Designing a nanobody against an MmcQ/YjbR family protein

The target is an MmcQ/YjbR family DNA-binding protein from unclassified Acidobacteriota: MSPRNRVTFDTVREIGRQLPGVEAGTAYGSPMLRVNGRIFTGIAVNRQAEPDSLMVYVADFEQRDMLLEEDPDTYYVKPHYERAPVVLVRLSRVTREALEDLVRGAHRIVSRMPPARGRARKPAARRPRSLGRGSTRRP

The starting nanobody, numbered sequentially along its chain, is: DVQLQASGGGSVQAGGSLRLSCVASQNIDDFVYMGWYRQVPGSQRERVALIFGSRTYYAGSVEGRFTISRDNAKNSIYLQMNNLKPEDSAVYYCRAKDPGNYWGQGTQVTVSS

Structure prediction before any mutation:
């Protein structure tokens, strides 16, 4: 049947493990991936996002608009997310090939940002991370 | 430094074909997307075609006539332009995007009636 039914966040982790400097973790109890202390993709937690939606950085608003136009059944945006160059991805609909392109792209974008402010002195800091952030602390 | 070298422009009659090439100074898998833009004097640069990973996107005015493609071994993208029209006359630029934004020099395409 459709390969789209088999994409999950474990798929995202698998792709992320192939990329340099990626750390898996959680934010607000939801899984996410970081590079240079910044989240570049993760399960969207804002109430405006549908269940099983992945938040992914894109290169610019031009790329977002093209994704929304090309496949509005897979890609969407909500007001909470509109001001950042991110797109929401329905994991139940995205193909693995498209997901690989998106995750690799987000990694390139965020890895070129300055590191997150303040590296954690202890493991397991439980601080929220925002889109476009610095490295961390905690609590 | 990323350098992009565009070539393949020229003069053709309406209905003709041209193939543009853009060679990058680095592995093009490192970019988020690449594409072709064009500009006529006095106007802003307009998007013609983009390639994102395995997907391609076209301006409506060129869809069905132009094809963007990629050859990773040659660090290059191409624009095959078929059934050219006088309104396709412009300077064509290649672009590469990661967080940075890189432009090649233009190559002139002139289509005469």
């Amino acid at each position: 049947m459709s390969p789209r039914n088999r994409v999950t966040f474990d798929t995202v982790r698998e792709i992320g493990r192939q990329l340099p400097g990626v750390e898996a973790g959680t934010a607000y109890g939801s899984p996410m991936l970081r590079v240079n202390g910044r989240i570049f993709t993760g399960i969207a937690v804002n109430r405006q996002a549908e269940p099983d939606s992945l938040m992914v950085y894109v290169a610019d608003f031009e790329q977002r608009d093209m994704l929304l136009e090309e496949d509005p059944d897979t890609y969407y945006v909500k007001p909470h997310y509109e001001r950042a160059p991110v797109v929401l991805v329905r994991l139940s609909r995205v193909t693995r090939e498209a997901l690989e392109d998106l995750v690799r792209g987000a990694h390139r974008i965020v890895s070129r940002m300055p590191p997150a402010r303040g590296r954690a002195r202890k493991p397991a800091a439980r601080r929220p991370r925002s889109l476009g952030r610095g490295s961390t602390r905690r609590p | 430094d990323v350098q992009l070298q565009a070539s393949g422009g020229g003069s053709v009659q309406a209905g003709g074909s041209l193939r543009l090439s853009c060679v990058a100074s680095q592995n093009i898998d490192d970019f988020v997307y690449m594409g072709w833009y064009r500009q006529v004097p006095g106007s802003q640069r307009e998007r013609v075609a983009l390639i994102f990973g395995s997907r391609t996107y076209y301006a409506g005015s060129v869809e069905g006539r132009f094809t963007i493609s990629r050859d990773n071994a040659k660090n290059s993208i191409y624009l095959q332009m078929n059934n050219l029209k006088p309104e396709d006359s412009a300077v064509y630029y290649c672009r590469a995007k990661d967080p940075g934004n890189y432009w090649g020099q233009g190559t002139q395409v002139t289509v005469s009636s």

All structures here are computer models, and every effect on binding is predicted from them rather than measured.

The first trial makes the substitution D29F in CDR1 of the starting nanobody, our initial template. D29 only grazes the target's R108. The predicted effect is neutral, so the template stays. F29 hydrogen-bonds to R108 through its backbone, a contact that needs no aromatic ring and brings no evident advantage.

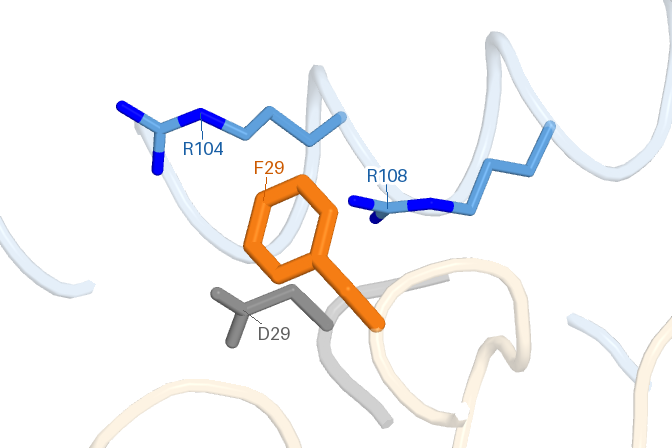
D29F near the target's R104 and R108, with the old side chain in gray, the new one in orange and target residues in blue. The close-ups each come from a single predicted structure, whose polar contacts are dashed; only those that persist from model to model count as bonds in the text.

F31D replaces another CDR1 residue that just brushes the target's R108. Here the predicted effect is strongly negative, and the variant has no reliable pose. An acid near arginines looks attractive, but this position may need a longer side chain with more hydrocarbon surface than aspartate offers.

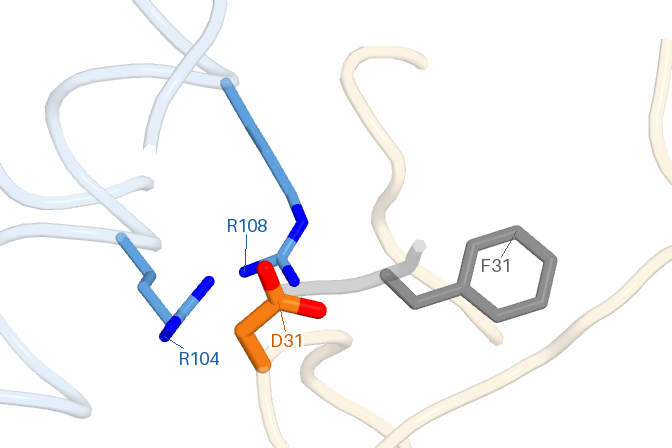
F31D laid onto the template's pose, with the target's R104 and R108.

Between these positions, D30 makes a backbone hydrogen bond to the target's R108. Substituting it with leucine, D30L, has a negative predicted effect. L30 only skims R108 and R112, and the binder's D98 loses its salt bridge to R112. Removing an acid probably makes the loop a poorer match for this positively charged patch.

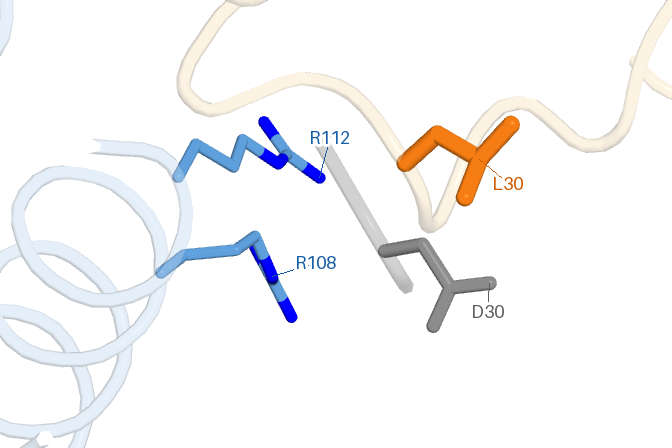
D30L with the target's R108 and R112.

In CDR2, F52 lies in light contact with the target's Q63 and D101, and the trial is F52V. The prediction is strongly negative. No dependable pose emerges, which suggests that the ring supports the loop or fills space in a way that the small, branched valine cannot.

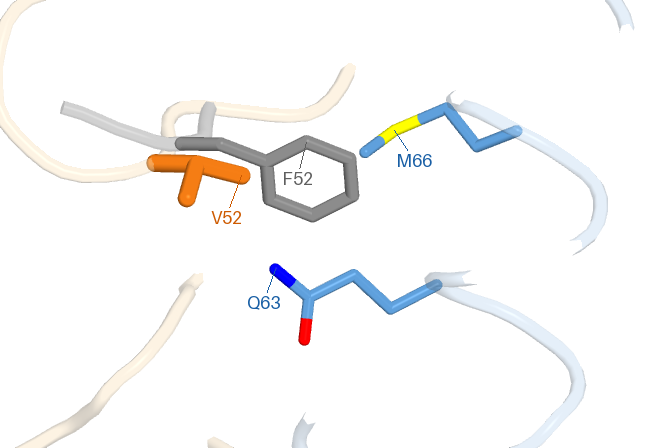
F52V with the target's Q63 and M66.

Y33F removes the hydroxyl from a CDR1 tyrosine that rests against the target's A59 and D60 and hydrogen-bonds to D60. Its predicted effect is negative. F33 still packs against A59 and also meets Q63, but the hydrogen bond is gone. A ring with a polar tip seems better suited to this acidic surface.

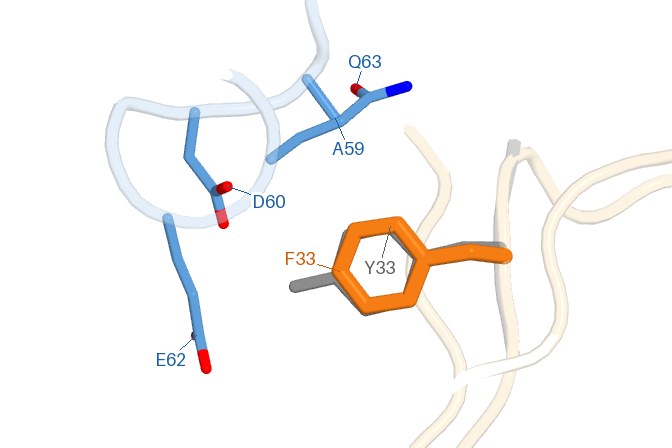
Y33F with the target's A59, D60, E62 and Q63.

F52Y adds a hydroxyl to the CDR2 ring that grazes the target's Q63 and D101. The predicted effect comes out negative. Y52 lies against M66 and L67 and hydrogen-bonds to E70. The hydroxyl may draw the ring away from a more favorable placement, so a new hydrogen bond need not be a net gain.

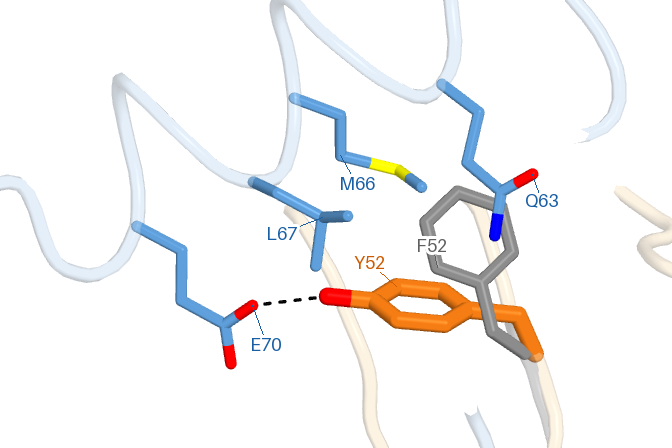
F52Y with the target's Q63, M66, L67 and E70, the old binder laid onto the new pose.

V32A trims a CDR1 side chain that nestles against the target's A59, R108 and I109. For this substitution the prediction is negative. A32 hardly reaches A59 and R108 and loses I109. Although contacts also rearrange elsewhere, the simplest reading is that valine's methyl groups supply useful nonpolar packing.

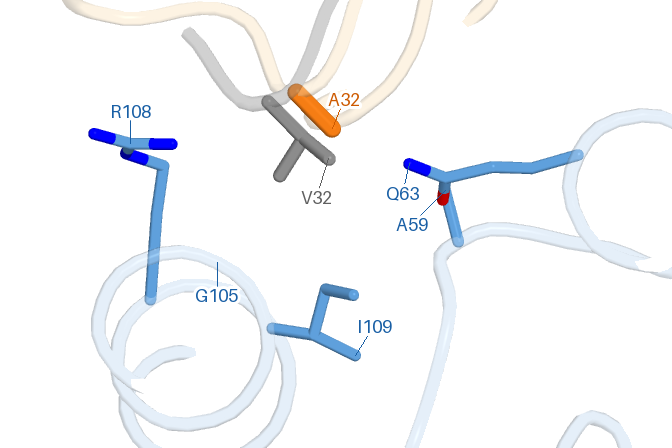
V32A with the target's A59, R108, I109 and their neighbors.

L50R puts a positive charge in CDR2, where leucine makes only glancing contact with the target's E62. The effect is predicted to be negative. R50 forms a salt bridge with E62 and packs against E62 and M66, but the binder's framework residue R47 loses its own contacts with both. The long newcomer appears merely to displace an existing partner.

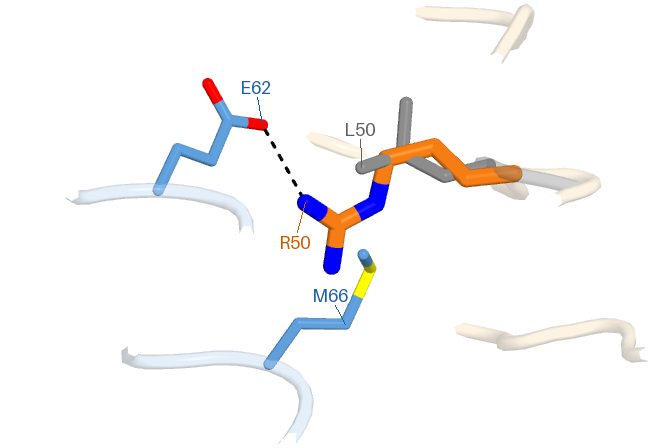
L50R with the target's E62 and M66.

N101D changes a binder residue in CDR3 that has no persistent contact with the target. The predicted effect is positive, and this variant becomes the template. The new aspartate makes no lasting contact either, and the binder's R47 loses its packing against M66, so the contacts do not explain the gain.

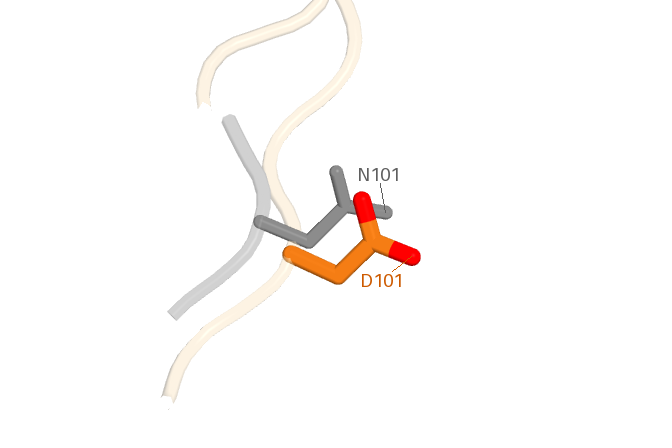
N101D in the binder, with no target residue close enough to draw.

In the new template, Y33 lies against the target's A59, D60 and Q63 and hydrogen-bonds to D60. Cutting it back with Y33A has a strongly negative predicted effect. A33 keeps no stable contact. Since phenylalanine cost less at this position, both the ring and the hydroxyl probably contribute.

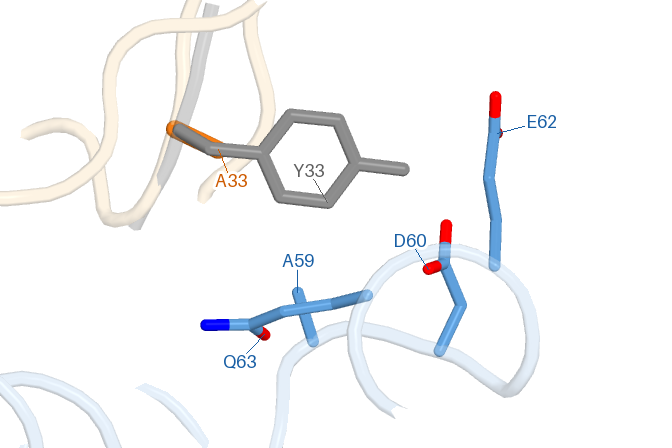
Y33A with the target's A59, D60, E62 and Q63.

L50T shortens the CDR2 leucine, which now leans on the target's M66. This gives a positive predicted effect, and the template from here on carries both L50T and N101D. T50 keeps the M66 contact, and the binder's R47 regains its own. A compact, uncharged residue plausibly leaves R47 the room that arginine took away.

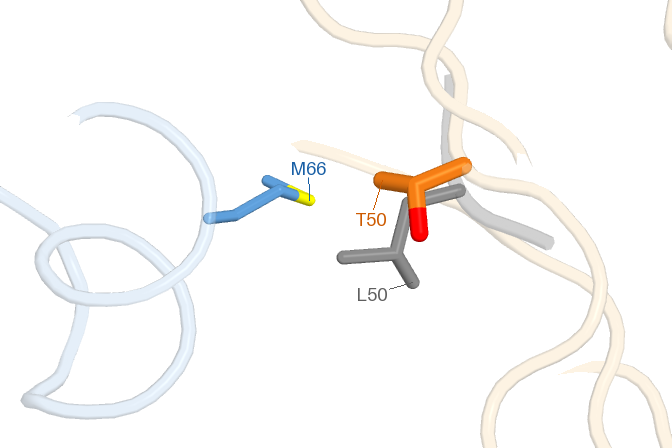
L50T with the target's M66.

F31L swaps the CDR1 ring, currently brushing the target's R108 and R112, for an aliphatic side chain. The predicted effect is negligible, and F31 stays. L31 settles against the target's D101 and R104. The binder's D29 trades its backbone hydrogen bond to R108 for a salt bridge, while its D30 and V32 lose contacts. These changes may cancel, and aromaticity seems unnecessary here.

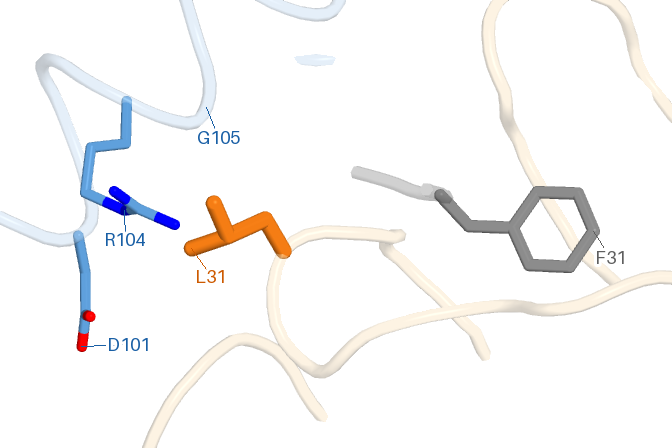
F31L with the target's D101, R104 and G105, the old binder laid onto the new pose.

T50D places an acid where threonine touches the target's M66. A strongly negative effect is predicted. D50 still meets M66, but the binder's framework residue Y37 stops packing against the target's E62. The likely problem is a negative charge near that glutamate, so small size alone does not suffice.

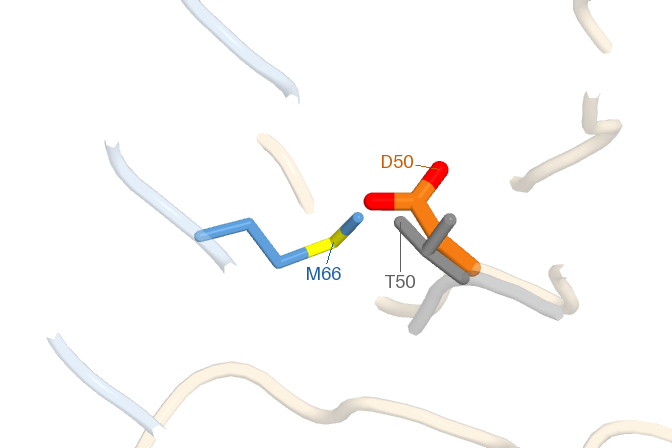
T50D with the target's M66.

F52Y is tried again, now that F52 sits against the target's D101 and L102. The predicted effect is negative in this template too. Y52 gives up those contacts for L67, supporting the idea that the hydroxyl moves the ring out of its preferred place.

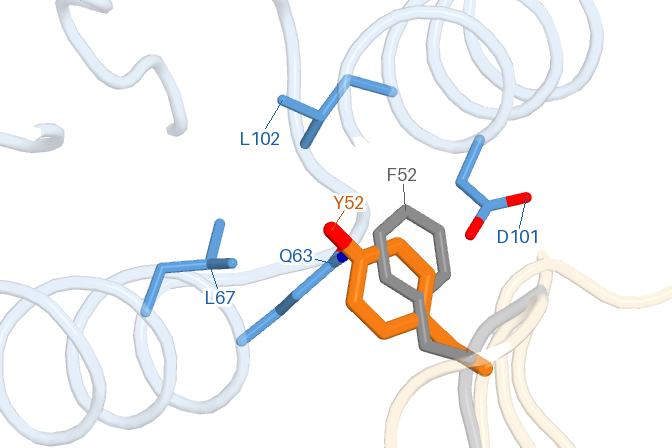
F52Y with the target's Q63, L67, D101 and L102.

S54F enlarges a CDR2 serine that touches the target's E97, hydrogen-bonds to E97 and D101, and also reaches D101 through its backbone. The predicted effect proves negative. Only the backbone bond survives with F54. These carboxylates presumably favor a small hydrogen-bond donor over a nonpolar ring.

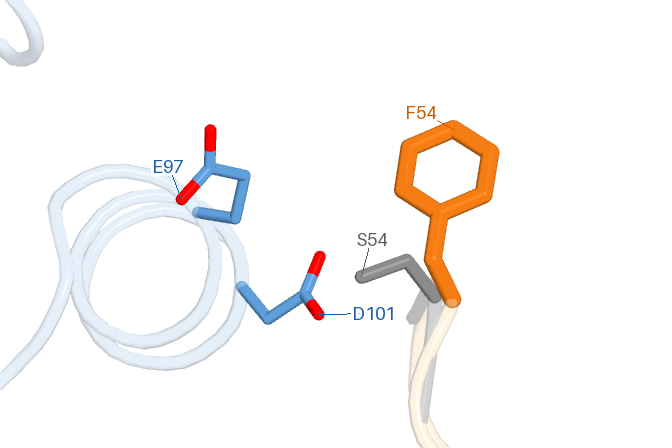
S54F with the target's E97 and D101.

In CDR3, R95 forms salt bridges with the target's D60 and E62. Replacing it through R95F yields a negative prediction. F95 finds no lasting contact. The binder's K97 picks up a salt bridge to D60, but the binder's D101 now lies close to that same acid. Losing the arginine probably leaves this cluster of negative charges poorly balanced.

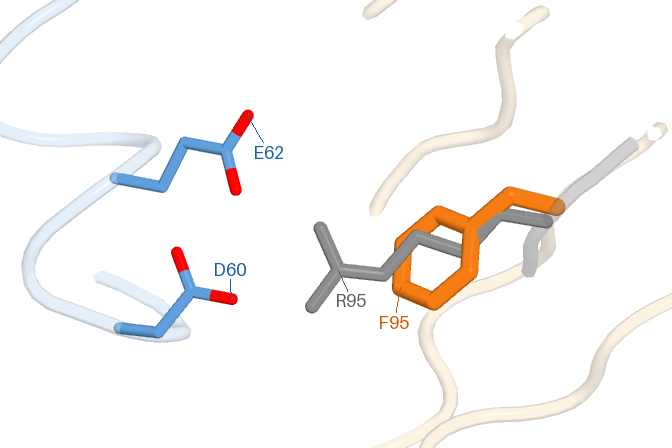
R95F with the target's D60 and E62.

F31R brings a long, basic side chain to the CDR1 position where phenylalanine skims the target's R108 and R112. The predicted effect is positive, and the variant becomes the template. The pose shifts, and R31 packs against R104 and R108 despite their like charge. The binder's D29 and D30 form salt bridges with R108 and R104 respectively in place of their backbone hydrogen bonds, N27 gains a backbone bond to R108, and V32 leaves A59. Arginines can stack, and the neighboring acids may offset the repulsion, so the benefit likely comes from the whole rearranged loop.

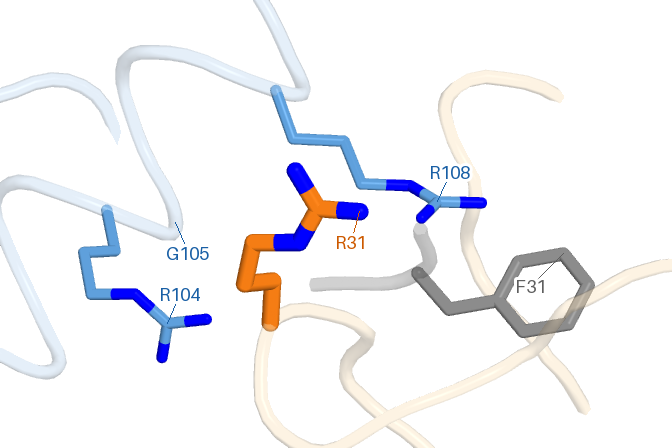
F31R with the target's R104, G105 and R108, the old binder laid onto the new pose.

The best design overall carries F31R, L50T and N101D. It has a confidently modeled interface and is predicted to bind far better than the starting nanobody: DVQLQASGGGSVQAGGSLRLSCVASQNIDDRVYMGWYRQVPGSQRERVATIFGSRTYYAGSVEGRFTISRDNAKNSIYLQMNNLKPEDSAVYYCRAKDPGDYWGQGTQVTVSS

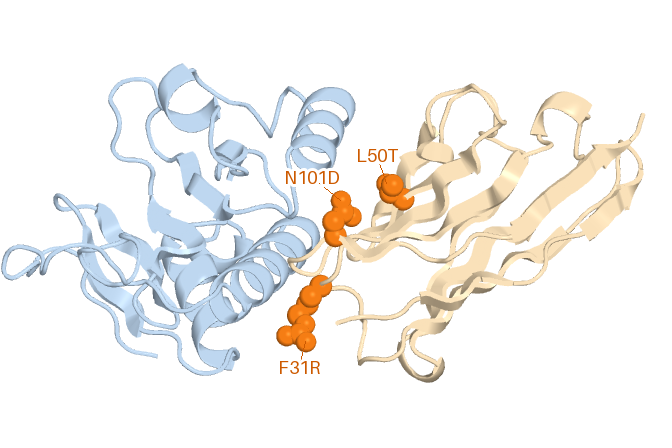
The final complex, with the target in pale blue, the binder in pale orange and side chains that differ from the start as orange spheres.

The predictions favor a binder that complements the distinct patches of this largely helical site. At the target's acidic D60 and E62, they favor arginine at binder position 95 and tyrosine, with both ring and hydroxyl, at 33, alongside the untested framework contacts from Y37 and R47. At the basic R104, R108 and R112, the best model places the binder's D29, D30 and D98, with a long arginine at 31 and valine at 32 for packing. Position 29 tolerated phenylalanine in the starting design.

In CDR2, the predictions prefer a compact, uncharged threonine at 50 against the target's M66, phenylalanine at 52 against Q63, D101 and L102, and a hydrogen-bonding serine at 54 for E97 and D101. They also favor aspartate at binder position 101, for reasons the contacts do not reveal.

The predictions argue against shrinking binder positions 32, 33 or 52, adding a hydroxyl at 52, putting either charge at 50 or aspartate at 31, and replacing the polar residues at 30, 54 or 95 with hydrophobic ones. A new salt bridge or hydrogen bond is best weighed against the contacts it displaces.